Target, odorant binding protein 3 from Tribolium: MWSFVTLLFSFLVLASAQKKGKYWTTISECLTEHSMGVEDMKKFDLPAEKMSEEMLCFNKCFYDKLLITDENGEINTDNLMSIPLVNAIDASKHDDLVTCLKKVGKIEECDGVKKIEQCFVEFI

Starting minibinder: EEEEEEIEEILEELKEKFRKIKKKAKEFIKRAKENGLANADEVEEDLEELLDELEDILKHPESPLDILVAVILLRMIMRAAAIILKKQMKENQ

Modelled complex:
Amino acid sequence: MWSFVTLLFSFLVLASAQKKGKYWTTISECLTEHSMGVEDMKKFDLPAEKMSEEMLCFNKCFYDKLLITDENGEINTDNLMSIPLVNAIDASKHDDLVTCLKKVGKIEECDGVKKIEQCFVEFI
Amino acid sequence: EEEEEEIEEILEELKEKFRKIKKKAKEFIKRAKENGLANADEVEEDLEELLDELEDILKHPESPLDILVAVILLRMIMRAAAIILKKQMKENQ
């Protein structure tokens, strides 16, 4: 009897709760790890070349959680499909993008994210 | 207080921007399919996932942090729309 009530309550909670996808999870975890909130909103309007080190580290966190970069800063091009909208890049340019990312090499500091972003800008 | 009023104003602005970009994204995908963009189906899936997550946040924000997440998601969608438009302009030349 109480098990039925517990099950019904779980359905009601799920029906009213925010649906949390992988992008929400990835972004919110990185925002929390870097102590960022609404007050930082305008910082996200800056191009990568003008971003502070803190903002570049947020971007690296995003790539880390999508498994594009690892703890050692190595780039795993096998996981590119985890990046939102990478499919909008012309399929004929995917091999060139992979080649570009392999030339970036190891990301030792957060500002190395600029080199990753440069590859995307070149082959979009 | 004053922060709560600012957050509510930002939320209402984001809801209006979401309605506009959702309509534009659907129009862009329709045009991409009509113009024979090779990966239009995959782009559509990516956009629909981002749109669904953004819609869920805007309907049921659970914290002020969700507002910043919504801003970042909206920028991802706007970036995708720009990429699709750039491809369509090249193909029409």
């Amino acid at each position: 009897m109480w098990s039925f009530v517990t099950l019904l309550f779980s359905f009601l909670v799920l029906a009213s709760a925010q649906k949390k996808g992988k992008y929400w999870t990835t972004i919110s975890e990185c925002l929390t790890e870097h102590s960022m909130g609404v007050e930082d909103m305008k910082k996200f309007d800056l191009p990568a070349e003008k971003m502070s080190e803190e903002m570049l580290c947020f971007n690296k966190c995003f790539y880390d959680k999508l498994l594009i970069t690892d703890e050692n800063g190595e780039i795993n091009t096998d996981n590119l499909m985890s990046i939102p909208l990478v499919n909008a890049i012309d399929a004929s340019k995917h091999d060139d993008l992979v080649t570009c990312l392999k030339k970036v090499g190891k990301i030792e500091e957060c500002d190395g994210v600029k080199k990753i972003e440069q590859c995307f800008v070149e082959f979009i | 207080e004053e922060e709560e009023e600012e957050i509510e104003e930002i939320l209402e602005e984001l809801k209006e921007k979401f309605r506009k970009i959702k309509k534009k994204a659907k129009e862009f995908i329709k045009r991409a399919k009509e113009n024979g963009l090779a990966n239009a189906d995959e782009v559509e899936e990516d956009l629909e996932e981002l749109l669904d997550e953004l819609e869920d946040i805007l309907k049921h924000p659970e914290s002020p942090l969700d507002i910043l997440v919504a801003v970042i998601l909206l920028r991802m969608i706007m970036r995708a729309a720009a990429i699709i438009l750039k491809k369509q302009m090249k193909e029409n030349q």

All structures and binding outcomes described here were computed predictions, and none was measured.

## Design 1: L68→A

L68, in the binder's third helix, rested against target residues L31, G37, M41 and F44. The predicted effect of L68→A was to improve binding over the starting design, and the substitution was carried forward.

The alanine kept target G37 and M41, gave up L31 and F44, and met V38. Binder I67 and I72 gained contact with target V38 and M41, respectively, while binder I10 and H60 lost their contacts. A smaller side chain probably let the helix settle closer to this patch.

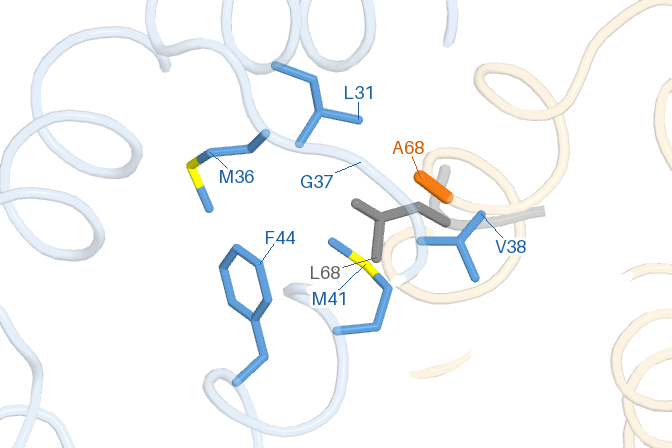
L68→A, with the old side chain in gray, the new one in orange, and target residues L31, M36, G37, V38, M41 and F44 in blue. Each close-up shows one of several predicted models, with close polar atoms joined by dashes; the description keeps to bonds found in a majority of the models.

## Design 2: A68→Q

Binder A68 now lay against target G37, V38 and M41. When A68→Q was tried, modelled binding dropped, so the alanine stayed.

The glutamine kept those neighbors and added a hydrogen bond to the backbone of target M36, but binder I67 lost target V38. The new bond apparently did not repay the cost of fitting a longer, polar side chain into a close contact.

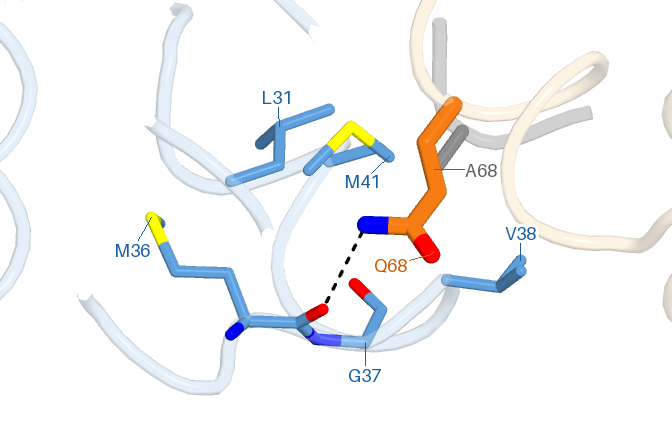
A68→Q beside target L31, M36, G37, V38 and M41.

## Design 3: M76→F

Farther along the third helix, binder M76 touched the aromatic target residues Y23 and F62. On this prediction, M76→F would make binding weaker, and it was not kept.

The phenylalanine reached the same residues, but binder E53 lost its hydrogen bond to the backbone of target Y23. A rigid ring may have fitted less easily than the flexible methionine, disturbing the polar contact nearby.

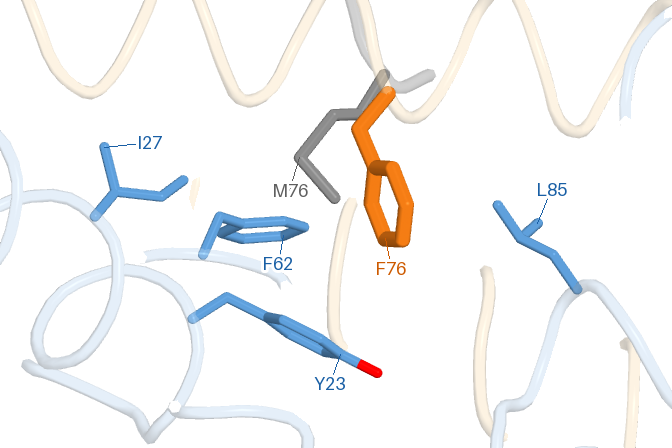
M76→F among target Y23, I27, F62 and L85.

## Design 4: V69→I + R75→K

In the third helix, binder V69 touched target W24, I27 and S28, while binder R75 lay against target F44 and formed a salt bridge with D45. V69→I + R75→K left predicted affinity about where it was, and the pair was not adopted.

Both new residues kept the partners of the old ones, salt bridge included, although binder L65 lost target S28. Each substitution preserved its position's chemistry, which may explain the result, though opposing effects could also have cancelled.

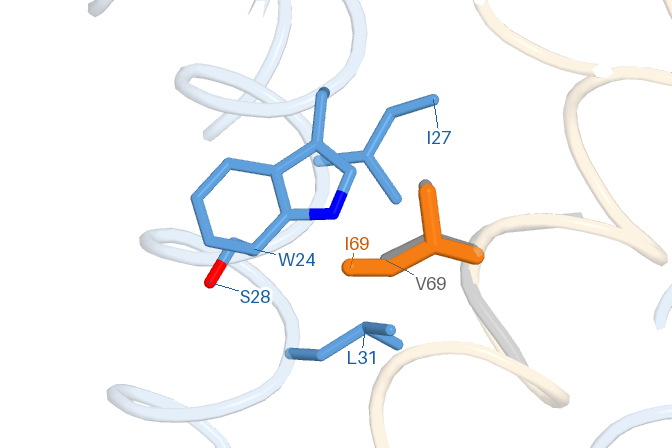
V69→I against target W24, I27, S28 and L31.

## Design 5: I7→L

I7, in the binder's first helix, had no consistent contact with the target. With I7→L, computed binding held steady against the best design so far, which remained unchanged.

The leucine reached target V38. Binder I67 and A68 already touched that residue, so further hydrophobic contact there probably had little to add.

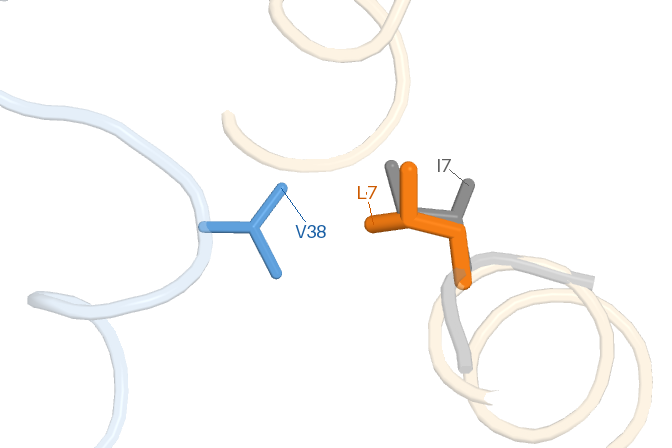
I7→L near target V38.

## Design 6: A80→T

Binder A80, late in the third helix, only grazed target L85. Relative to the best design so far, the A80→T variant improved predicted binding, and the threonine was retained.

It made light contact with target P84, L85 and A88. Elsewhere, binder E62 met target Q18, and the salt bridge from binder R75 to target D45 was lost. The slightly larger side chain may have filled spare room, although such faint contacts explain the gain only in part.

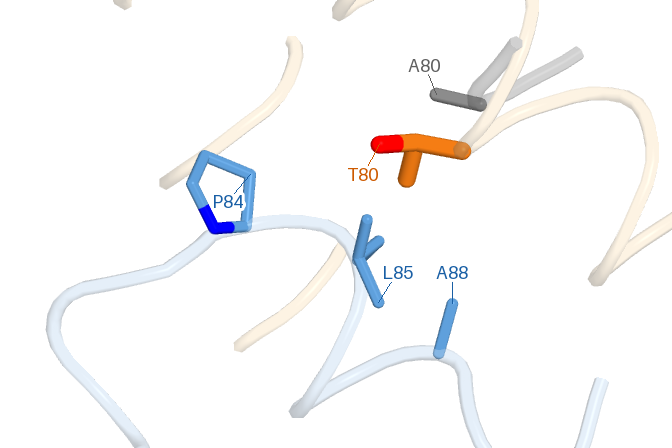
A80→T facing target P84, L85 and A88.

## Design 7: L50→E + E53→L

In the second helix, binder L50 lay against target Y23 and P84. Binder E53 touched target G21 and Y23 and hydrogen-bonded to the backbone of K22, Y23 and W24. When L50→E + E53→L was tried, modelled binding fell sharply, and the pair was discarded.

The binder shifted on the target. Its E50 now met target L12 and V13, its L53 only brushed S16, and its E42 and V43 lost their contacts around target N87 and A88. The pair had put a charge at a hydrophobic contact and removed a hydrogen-bond acceptor, and either change could have dislodged the helix.

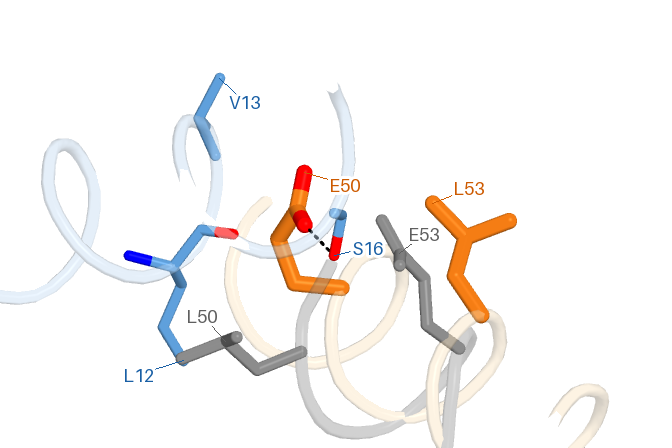
L50→E + E53→L, with the old binder laid onto the new pose near target L12, V13 and S16.

## Design 8: A68→D

Binder A68 still sat against target G37, V38 and M41. According to the prediction, A68→D would make binding far weaker, so the alanine was again kept.

The aspartate made only glancing contact with target L31, M36, G37 and V38, and binder I72 lost target M41. A carboxylate is costly to strip of water, and this largely nonpolar patch probably offered nothing in return. Taken with leucine and glutamine, the result suggested a need for both small size and nonpolar character.

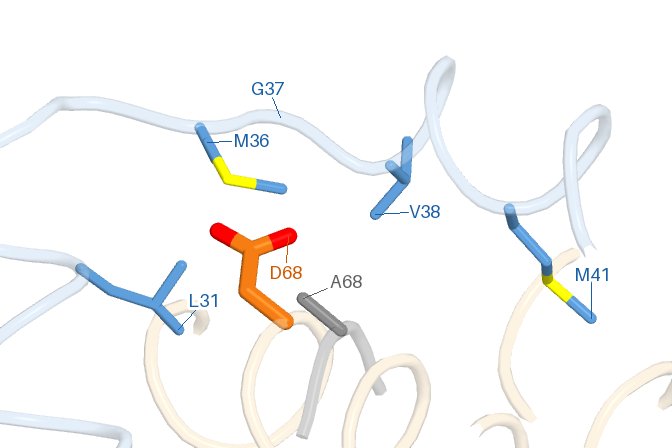
A68→D beside target L31, M36, G37, V38 and M41.

## Design 9: F28→S + V69→I

Binder F28, in the first helix, had no stable target contact, whereas binder V69 touched target W24, I27 and S28. F28→S + V69→I improved predicted affinity, and both substitutions were carried forward.

The serine made no lasting contact either, and the isoleucine kept the valine's partners. Binder L37, N39 and T80 gained packing against target A88, N87 and P84, respectively, while binder E62 lost target Q18 and binder L65 lost target S28. A subtle resettling of the binder may have helped. Neither substitution was tested alone, and V69→I had brought no gain alongside R75→K, so the credit could not be assigned.

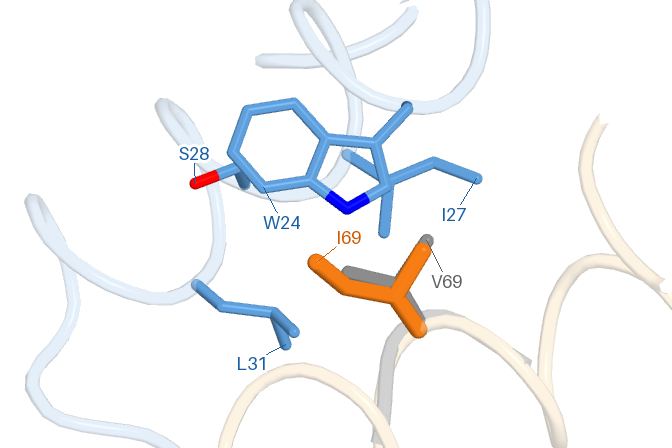
V69→I among target W24, I27, S28 and L31.

## Design 10: I83→V + K87→Q

Near the end of the third helix, binder I83 touched target L85, A88, I89 and I124. Binder K87, in the following loop, had no regular partner. The computed effect of I83→V + K87→Q on binding was essentially nil, and the pair was left behind.

The valine kept all of the isoleucine's neighbors. The glutamine hydrogen-bonded to the backbone of target A88 and D90 and touched I89 and D90. Such bonds may merely have replaced bonds to water, or offset a small loss from the shorter valine.

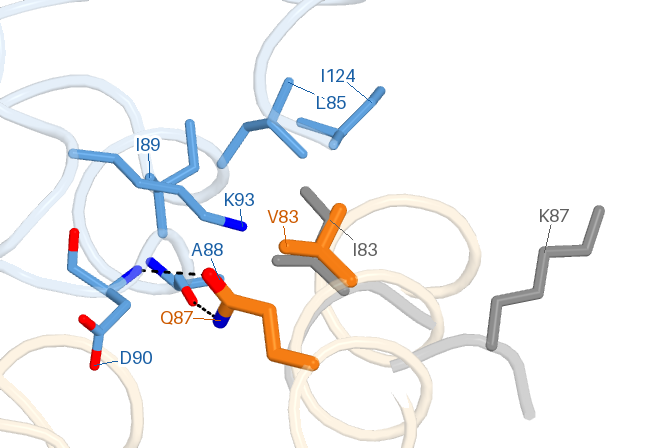
I83→V + K87→Q with target L85, A88, I89, D90, K93 and I124.

## Design 11: E42→L

Binder E42, early in the second helix, leaned on target N87. When E42→L was tried, modelled binding held steady, and the glutamate stayed.

The leucine kept target N87 and added M81, while binder I83 lost target I89. Since charged and hydrophobic side chains served about equally well, this position probably contributed little specific recognition.

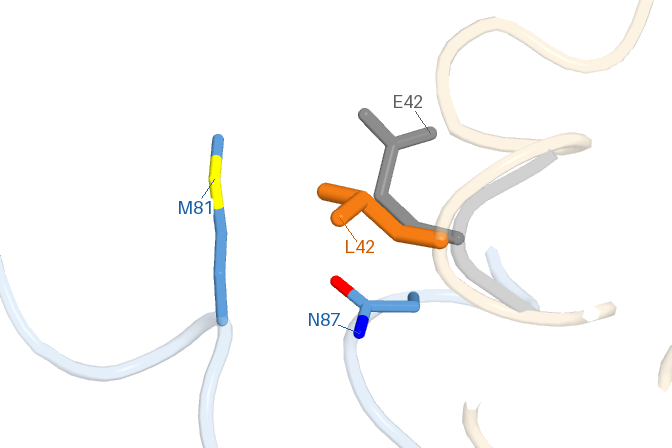
E42→L next to target M81 and N87.

## Design 12: M78→R

Binder M78 belonged to the third helix but made no sustained contact with the target. M78→R left predicted affinity much as it was and was not taken up.

The arginine found no partner either. The position presumably faced away from the interface, where a new charge mattered little.

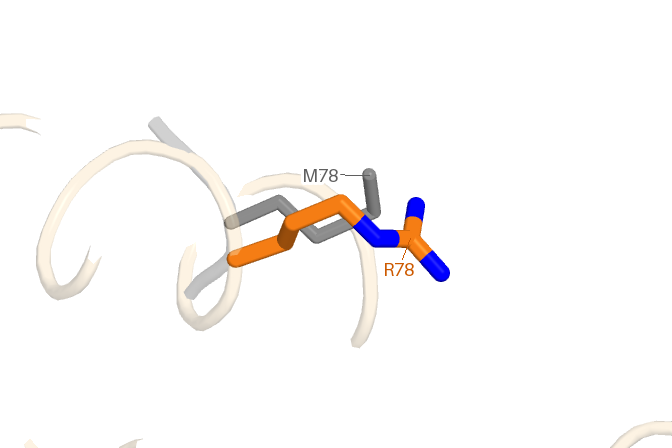
M78→R, with no target residue close enough to be drawn.

## Design 13: I69→P + K86→M

Binder I69 rested on target W24, I27 and S28, while binder K86, in the loop after the third helix, had no persistent contact. With I69→P + K86→M, computed binding deteriorated against the best design so far, and neither substitution was kept.

The proline touched only target L31, and the methionine found no regular partner. Binder E62 lost its salt bridge to target K20, binder D66 its hydrogen bond to target W24, and binder L65 its contact with target L31. Proline lacks the amide hydrogen that a helix uses, so local distortion was a plausible cause, although the substitutions were not separated.

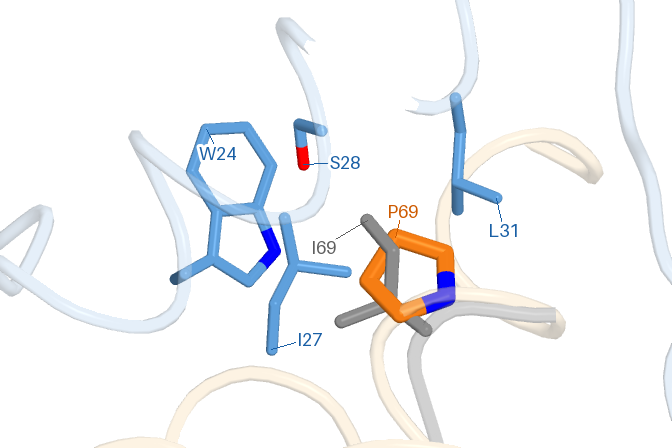
I69→P near target W24, I27, S28 and L31.

## Design 14: D56→G

Binder D56, in the second helix, had no dependable target contact in the best design so far. On this prediction, D56→G would make binding no different, and the aspartate remained.

The glycine likewise had no steady partner, and binder I83 lost target I89. The side chain seemed dispensable for recognition, although glycine generally makes a helix less stable.

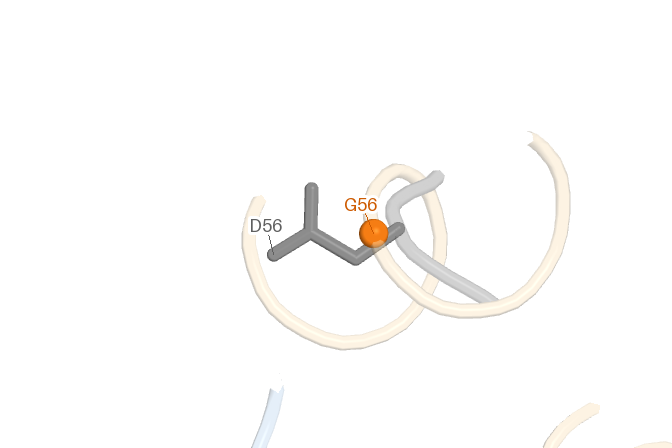
D56→G, with no target residue near enough to be shown.

## Design 15: E53→Y

Binder E53 lay against target G21 and Y23 and hydrogen-bonded to the backbone of K22, Y23 and W24. E53→Y greatly weakened predicted affinity and was rejected.

The tyrosine touched target K20 and W24 and hydrogen-bonded to W24, but the backbone bonds were gone. Binder E49, I57 and E62 lost target Y23, W24 and K20, respectively. New links from binder E6 to target K42 and from binder K86 to target I124 did not compensate. A carboxylate can accept hydrogen bonds from consecutive backbone amides as a single hydroxyl cannot, so the glutamate probably anchored this region. Its loss may also have contributed to the outcome of design 7.

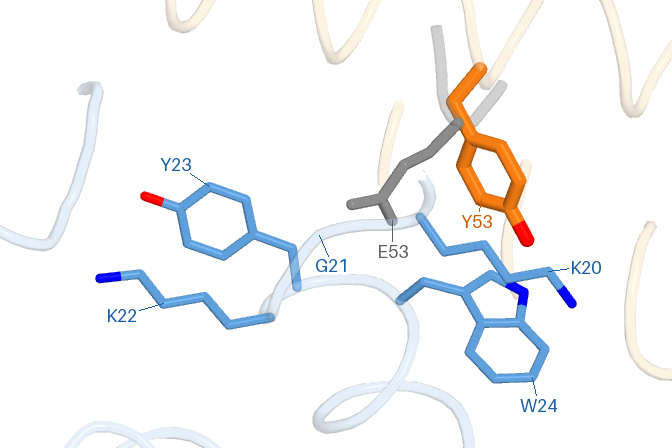
E53→Y alongside target K20, G21, K22, Y23 and W24.

## Design 16: L50→F + I67→V

Binder L50 touched target Y23 and P84, and binder I67, in the third helix, touched target V38. The predicted effect of L50→F + I67→V was to reduce binding, so the best design so far stood.

Both new residues kept those partners, but binder M76 lost target Y23 and P84, and binder L37 lost target A88. The ring may have crowded out M76, or the valine may have covered target V38 less well. The paired test could not distinguish these possibilities.

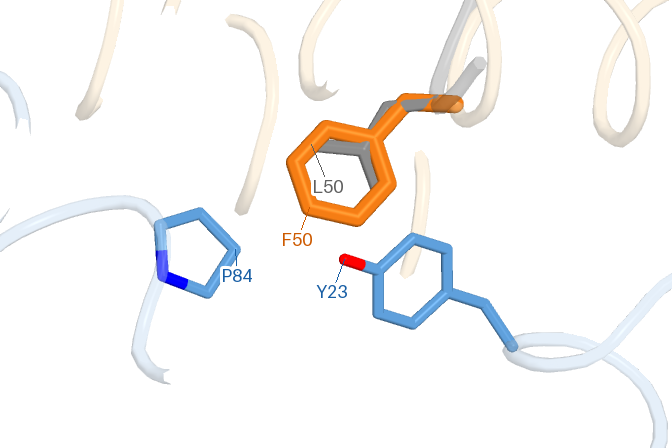
L50→F against target Y23 and P84.

## The final design and the target's preferences

The best design overall was design 9, which carried F28→S + L68→A + V69→I + A80→T. It was predicted to bind far better than the starting design, and its interface was modelled with confidence.

Final sequence: EEEEEEIEEILEELKEKFRKIKKKAKESIKRAKENGLANADEVEEDLEELLDELEDILKHPESPLDIAIAVILLRMIMRTAAIILKKQMKENQ

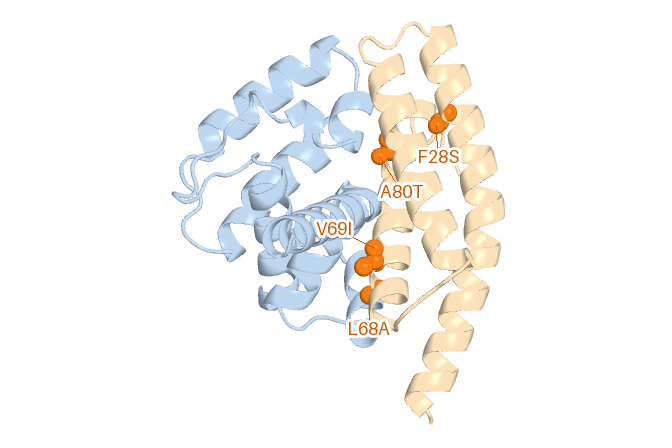
The whole final complex, with the target in pale blue, the binder in pale orange, and the side chains changed by F28→S + L68→A + V69→I + A80→T as orange spheres.

The predictions favored a closely fitted, largely hydrophobic face on the binder's third helix. Position 68 did best as alanine against target G37, V38 and M41, and position 69 accepted valine or isoleucine against target W24, I27 and S28. Binder I72, never varied, spanned target I27, L31, M41, F44 and F58. Flexible methionine was preferred to phenylalanine at 76, and threonine to alanine at 80, near target P84.

On the second helix, the predictions favored glutamate at 53 to hold the target backbone from K22 to W24. Leucine at 50 appeared to suit target Y23 and P84, although it was changed only in pairs. The substitutions tried at binder positions 7, 42, 56 and 78, and jointly at 83 and 87, made little difference even when they added contacts. The changes to avoid, on these predictions, were bulk or negative charge at 68, loss of the carboxylate at 53, phenylalanine at 76 and, less certainly, proline at 69 or a charged or aromatic residue at 50.